The target is the protein component of ribonuclease P from Betaproteobacteria, part of the enzyme that trims the 5′ ends of precursor tRNAs.

Target sequence: MNFKFPSELRLLKTDDFSSVFNFRKRISGATLVINYRNNPLQYARLGLVVSKKVAKLSVDRNYMRRVLKELFRRNKANFSHLDLVIRPQKPFSHKNFNEIVQEFDMLIGKLKNK

We start from a minibinder of 66 residues: MEIDLTEKNPEVVLQPAKGGRKLLWIILPDALYGLIVSEETAERLVEFFKRRYGIEVDIDDEEEEQ

Here is the predicted structure of the unmutated complex.
């Protein structure tokens, strides 16, 4: 996978990019976006991106990361051929945990056998 | 692959990576790019995005539980 920066970044020192990832496939629901790509492994890999744009307080972002990591852990057999990056588009809390579980299950169903 | 940032309003997030390196995410409407870079390179990229595009990189220093 080749990745090129804009020309302005060519002025950086030769300190190297160790890896470049490109996730062009995505699915989304009301709260979650999952960017994904096929991998040649027999187990899924997870990235989590919870930005300050979504939630200002670190305690709120950590809650969301913990929930998403656990949901991934429970379901990883369903997407063992994929790398996933999961990102909330808006905040969620314990108050809407069940809605997030339902959304995650729906999205995983769409990813099954991809 | 080339990334054209001119008209796409990217969101940029910087996270820790293994071995003291950093993982920089560039989030676009149609794609997600991740770069694993040294800490020095990450600092330059943060400054580059701010100066060139007016983008404040979201610095996420939170470590996930192992």
């Amino acid at each position: 996978m080749n990745f090129k920066f804009p020309s302005e970044l060519r002025l950086l020192k030769t300190d190297d990019f160790s890896s470049v990832f490109n996730f062009r496939k995505r699915i989304s629901g009301a709260t979650l976006v999952i960017n994904y790509r096929n991998n040649p492994l027999q187990y899924a890999r997870l990235g989590l991106v919870v930005s300050k744009k979504v939630a200002k307080l670190s305690v709120d972002r950590n809650y969301m990361r913990r929930v998403l990591k656990e949901l991934f852990r429970r379901n990883k057999a369903n997407f063992s051929h994929l790398d996933l990056v999961i990102r909330p588009q808006k905040p969620f809390s314990h108050k809407n945990f069940n809605e997030i579980v339902q959304e995650f299950d729906m999205l995983i169903g769409k990813l099954k056998n991809k | 692959m080339e990334i054209d940032l001119t008209e796409k309003n990217p969101e940029v997030v910087l996270q820790p990576a293994k071995g003291g390196r950093k993982l920089l995410w560039i989030i676009l409407p149609d794609a997600l790019y991740g770069l694993i870079v040294s800490e020095e390179t990450a600092e330059r990229l943060v400054e580059f995005f701010k100066r060139r595009y007016g983008i404040e990189v979201d610095i996420d220093d939170e470590e996930e539980e192992q």

The site on the target offers exposed strand backbone from S18 to F23, nonpolar surface that includes F3, F17, F21, F23, V49 and V85, and a basic region around K52, K53, R65 and K69. The binder's third strand pairs with that exposed backbone, while its fourth strand and acidic tail lie by the basic region. All structures and shifts in binding here are computed predictions, and none has been checked by experiment.

## Variant 1: I3F and Q15W

The I3F and Q15W variant's predicted grip on the target is far looser than before. In the starting binder, loop residue I3 rests on target F3 and shares a backbone hydrogen bond with target K4, while Q15 in the first strand bonds to the backbone of target L48. The variant cannot be placed reliably. The aromatic rings may be too bulky, but we cannot blame either change alone.

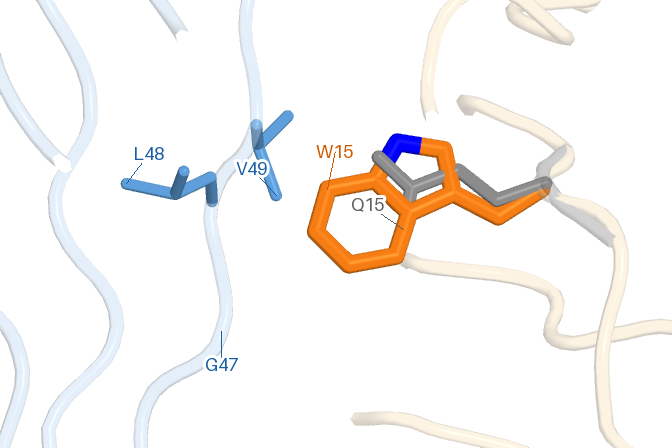
Q15W laid onto the earlier pose, with the old side chain gray, the new one orange and target G47, L48 and V49 blue. These views use one predicted model apiece and draw its polar contacts as dashes; the discussion ignores those that don't recur across predictions.

## Variant 2: D60W

Per the model, D60W probably lowers affinity for the target sharply. Binder D60, in the fourth strand, forms a salt bridge with target R65. Tryptophan lies against that arginine but cannot pair with its charge, and binder I59 also loses its hydrogen bond to target K52. Added surface seems a poor substitute for complementary charge here.

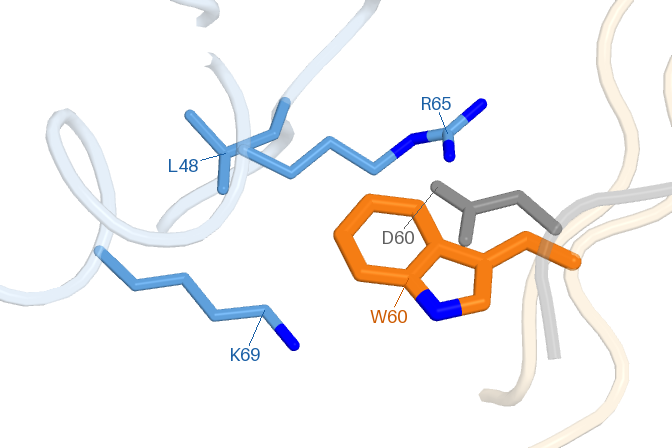
D60W near target L48, R65 and K69, with the old binder laid onto the new pose.

## Variant 3: W25G and E62Y

For W25G with E62Y, the computed call is worse. Binder W25 reaches from the second strand onto target F23, V49 and V85, and glycine leaves that patch uncovered. In the tail, position 62 trades a hydrogen bond with target N62 for one with target K69, plus packing against target R65. Losing the tryptophan is the likelier cause, although the pair does not isolate it.

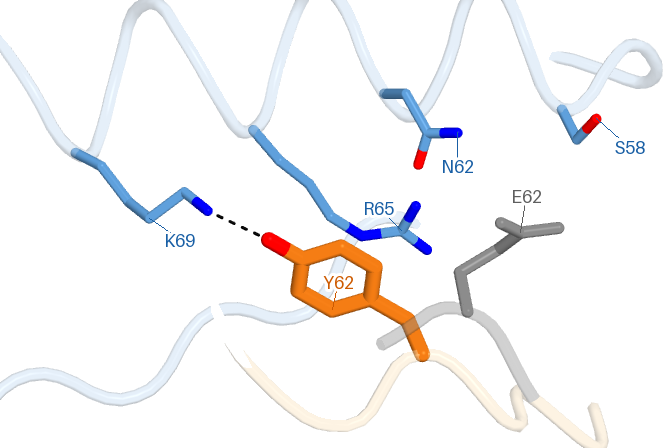
E62Y among target S58, N62, R65 and K69.

## Variant 4: D58K

The D58K variant's modelled grip is much looser than before. Binder D58, in the fourth strand, sits against target S51 and K52 and hydrogen-bonds to the latter's backbone. Lysine only grazes target S51, and neighboring binder I59 loses its bond to target K52. A plausible reason is repulsion, since the new positive charge lies beside target K52 and K53.

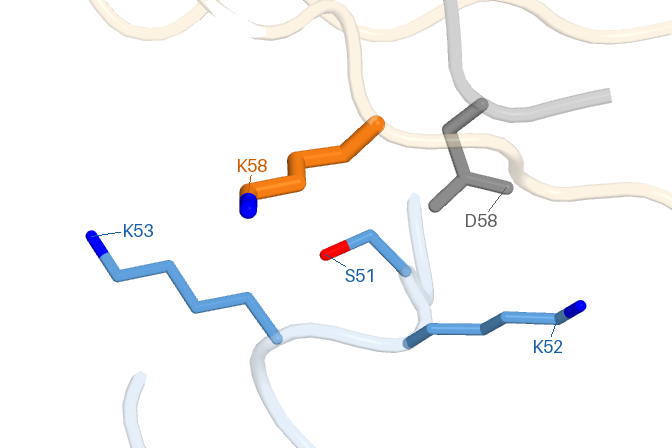
D58K beside target S51, K52 and K53.

## Variant 5: V37A

According to the model, V37A probably does not alter affinity appreciably. Binder V37, in the third strand, leans on target F17, and alanine keeps that contact. Binder L45 also comes to touch the same ring, perhaps making up for the smaller side chain. The starting design remains the best design so far.

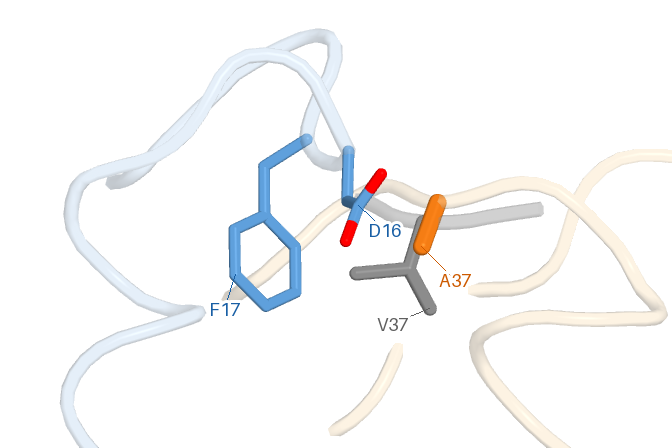
V37A next to target D16 and F17.

## Variant 6: E40D

For E40D, the predicted call is no real difference. Position 40 lies in the binder's helix, and neither acid makes lasting contact with the target. Shortening such a side chain while keeping its charge presumably disturbs little.

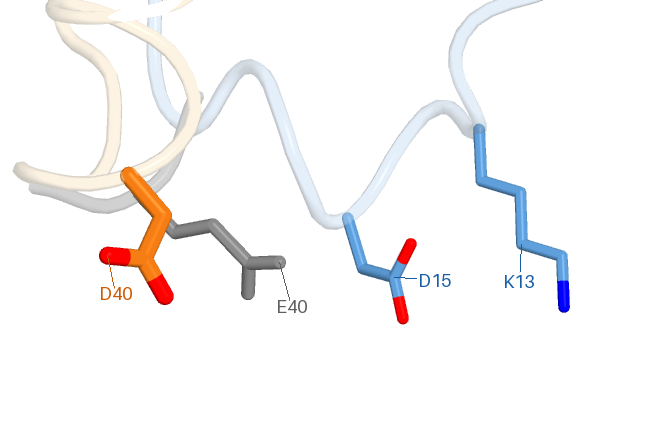
E40D with target K13 and D15.

## Variant 7: G34Y and D58P

With G34Y and D58P, the expected grip is far looser than before. Binder G34 pairs its backbone with target F21, and binder D58 meets target S51 and K52. No trustworthy arrangement emerges for the variant, so there are no new contacts to read. Tyrosine could crowd the paired strands, and proline could distort the fourth strand; either or both may be responsible.

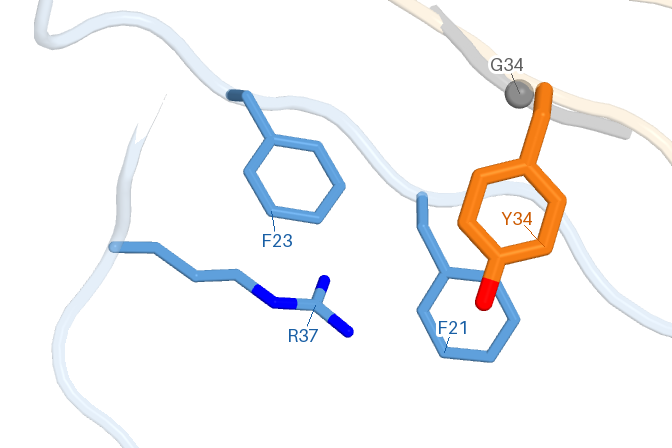
G34Y with target F21, F23 and R37.

## Variant 8: P29E and Y33N

Per the model, P29E with Y33N probably leaves affinity about where it was. Binder Y33, in the third strand, touches target F3 and N22 and hydrogen-bonds to target R24, whereas asparagine only bonds to target N22. Binder loop position 29 goes from brushing target R26 to making a backbone hydrogen bond with it. The effects may cancel, or both may be small.

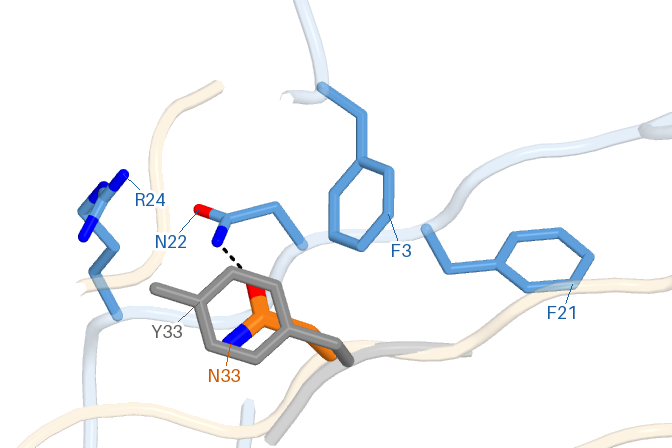
Y33N with target F3, F21, N22 and R24.

## Variant 9: Y33W

The computed call on Y33W is essentially no difference. Tryptophan lies against target V20 and N22, giving up the tyrosine's contacts with target F3 and R24. There appears to be room for a larger ring, but no reward for it.

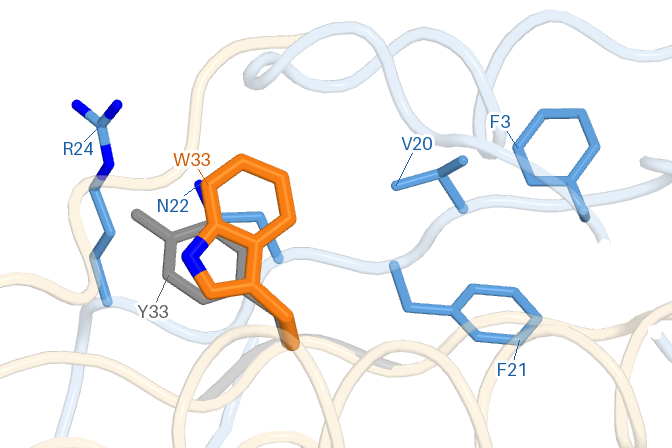
Y33W with target F3, V20, N22 and R24.

## Variant 10: S38Y and E65Y

The S38Y and E65Y variant's predicted grip is hardly tighter or looser than before. Neither original loop residue holds on to the target. Binder Y38 now skims target D16, binder Y65 rests on target K69, and salt bridges appear from binder R44 to target D16 and from binder E62 to target R65. New contacts, then, need not mean a better design.

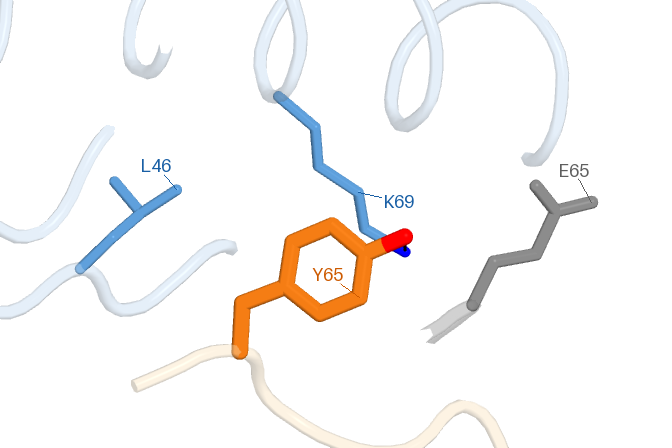
E65Y near target L46 and K69, with the old binder laid onto the new pose.

## Variant 11: Y33Q

In the model, Y33Q probably has little effect on affinity. Like asparagine, glutamine replaces the tyrosine's contacts with a hydrogen bond to target N22, and here the binder also shifts on the target. Since aromatic and amide side chains fare alike, position 33 seems permissive.

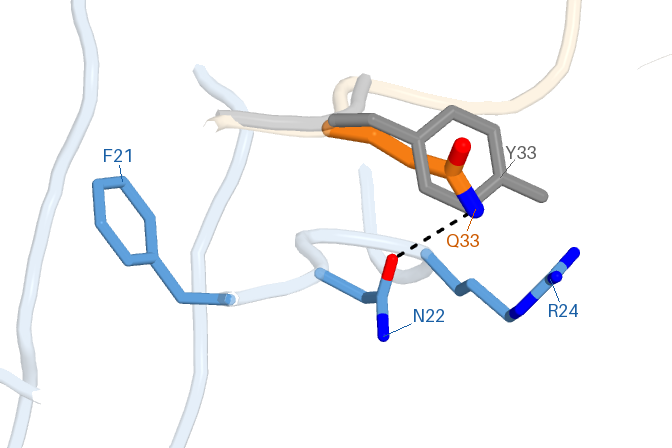
Y33Q near target F21, N22 and R24, with the old binder laid onto the new pose.

## Variant 12: E65S

For E65S, the modelled call is no clear difference. Binder E65 has no stable partner on the target, while serine settles against target R65. Elsewhere, binder R52 loses its salt bridge with target E8. The acid at position 65 looks dispensable, and we still build on the starting design.

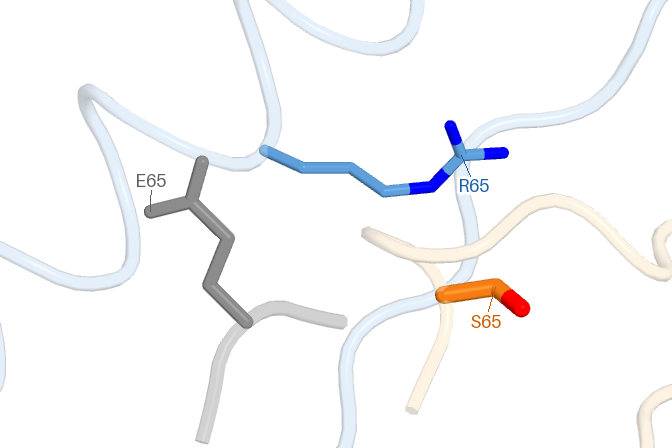
E65S beside target R65, with the old binder laid onto the new pose.

## Variant 13: E64A

The E64A variant's predicted grip on the target is tighter than before. Binder E64, in the tail, only brushes target R65 and K69, and alanine has no persistent contact in this structure. Elsewhere, binder W25 gains packing against target F21, and binder D58 replaces binder E11 in bonding to target S51. The local contacts do not explain the gain. E64A is carried forward in the best design so far.

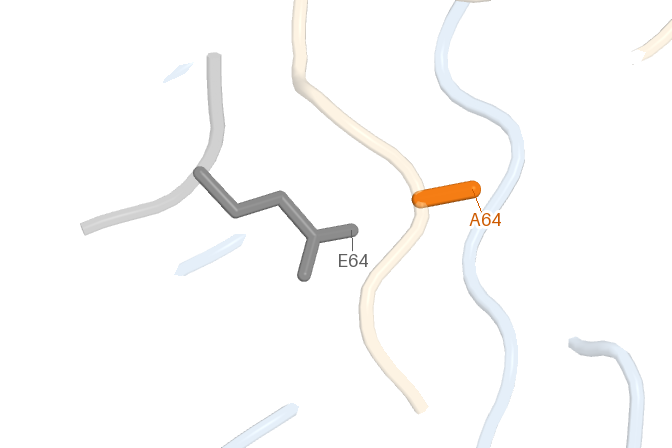
E64A with the old binder laid onto the new pose and no target residue near enough to draw.

## Variant 14: A31I and L32M

Per the model, A31I with L32M probably boosts affinity for the target. Both sit in the binder's third strand. Where alanine hardly reaches target F23 and R24, isoleucine fits against target N22 and R24. Methionine keeps the leucine's backbone bond to target F23 and its contacts with target N35 and V85, but no longer packs against target F23.

The larger, β-branched isoleucine suits a strand and may fill spare space, though we cannot credit it separately. Both changes join E64A in the best design so far.

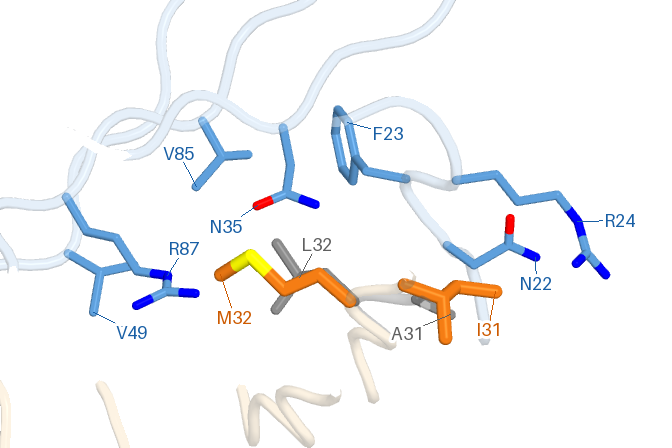
A31I and L32M among target N22, F23, R24, N35 and V85.

## Variant 15: V37R

The computed call on V37R is worse. Arginine gives up the valine's contact with target F17 and hydrogen-bonds to the backbone of target S19. The binder shifts, and its I3 loses hold of target F3. As alanine is tolerated here, the position probably suits a compact nonpolar residue better than a long, charged one. We keep valine.

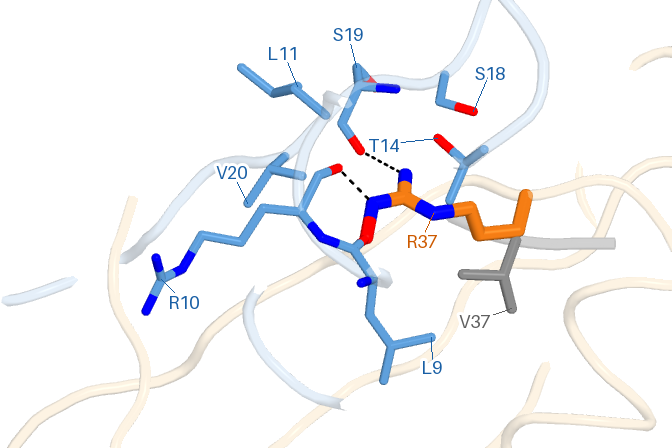
V37R with target L9, R10, S18, S19 and V20.

## Variant 16: D58F

The D58F variant's modelled grip is tighter than before. In the best design so far, binder D58 hydrogen-bonds to target S51 and the backbone of target K53, and also lies against that lysine. Phenylalanine keeps only the packing, while binder E11 moves its salt bridge from target R87 to target K53 and binder V13 gains contact with target S51.

A ring can cover the hydrocarbon part of a lysine, which may explain the gain. It also suggests that D58K suffers more from adding positive charge than from losing the acid. D58F is carried forward.

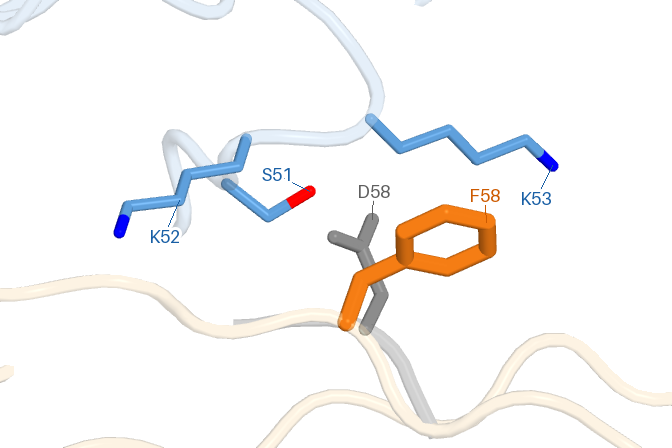
D58F beside target S51, K52 and K53.

## Variant 17: A64K

According to the model, A64K probably lowers affinity a great deal. By this stage the binder's tail lies along a target strand, with binder A64 pairing its backbone with target L48. Lysine loses that bond, binder Q66 comes away from target L46, and binder D61 loses its salt bridge with target R65. A long, positive side chain near target R65 and K69 may dislodge the tail, so alanine stays.

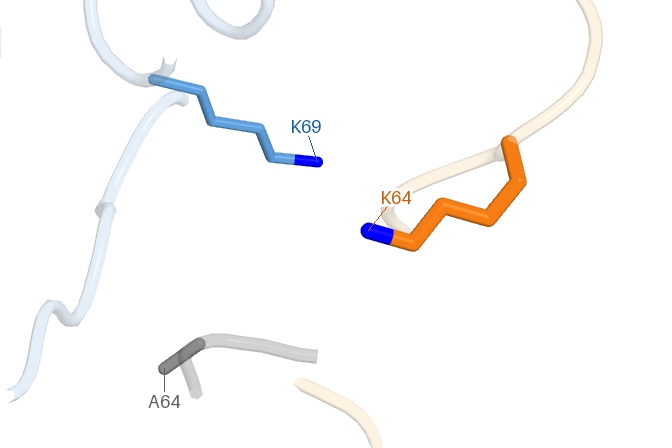
A64K near target K69, with the old binder laid onto the new pose.

## Variant 18: Y53L

For Y53L, the predicted call is no real difference. Binder Y53 reaches from the helix to target F3, while leucine makes no lasting contact. That ring contact seems to add little, perhaps because other binder residues also cover target F3. The change is not kept.

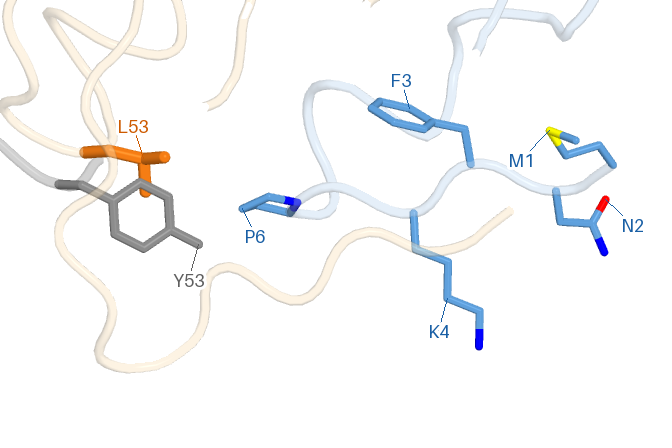
Y53L with target M1, N2, F3, K4 and P6.

## Variant 19: L5I and Q66W

With L5I and Q66W, the expected grip is looser than before. Binder L5 rests on target F3, which isoleucine scarcely reaches. Binder Q66 pairs its backbone with target L46 and lies against target L46, L48 and K69. Tryptophan instead meets target F23, G47, D83 and V85, and binder A64 loses its bond to target L48. The ring may pull the tail out of register, but L5I could also contribute. Neither is kept.

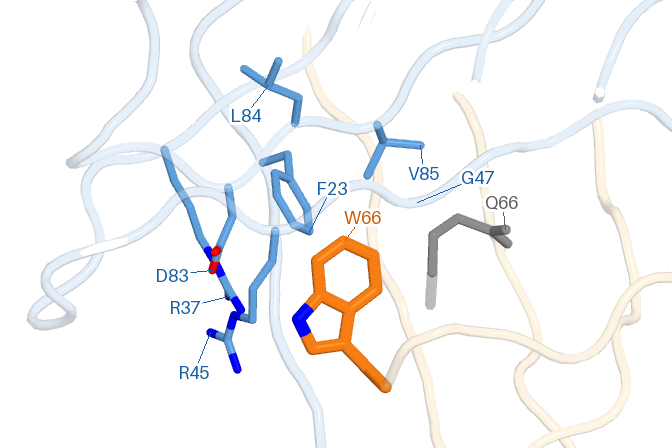
Q66W near target F23, G47, D83 and V85, with the old binder laid onto the new pose.

## What the target asks of a binder

The best design overall carries A31I, L32M, D58F and E64A, and is predicted to bind far better than the start, through a confidently modelled interface.

Its sequence: MEIDLTEKNPEVVLQPAKGGRKLLWIILPDIMYGLIVSEETAERLVEFFKRRYGIEVFIDDEEAEQ

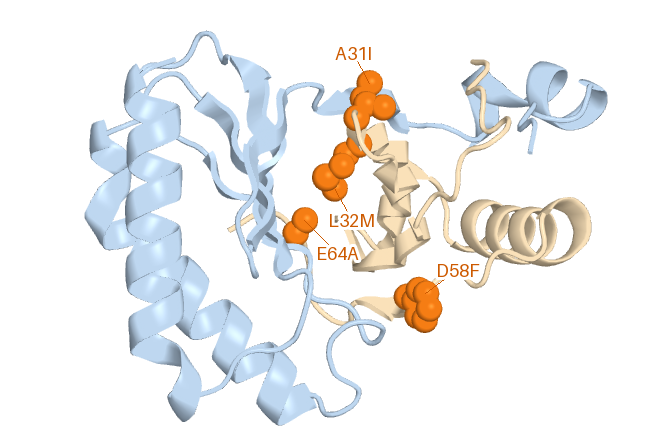
The whole final complex, with the target pale blue, the binder pale orange and the side chains that differ from the start as orange spheres.

The predictions favor a binder that pairs backbone with the target along its third strand and its tail. Binder M32, G34 and I36 bond to target F23, F21, S19 and S18, while binder A64 and Q66 bond to target L48 and L46. Around this frame, the favored side chains are an acid at binder position 60 facing target R65, phenylalanine at 58 against target K53, a compact nonpolar residue at 37 on target F17, and alanine at 64. Binder I31 with M32 is favored as a pair. Keeping binder W25 over the nonpolar patch, along with I3, Q15, G34 and Q66, also looks prudent, although that evidence comes only from combined changes.

The predictions disfavor lysine at binder positions 58 and 64, arginine at 37, and trading the acid at 60 for a bulky ring. Binder positions 33, 38, 40, 53 and 65 tolerate the substitutions tried, with no clear gain.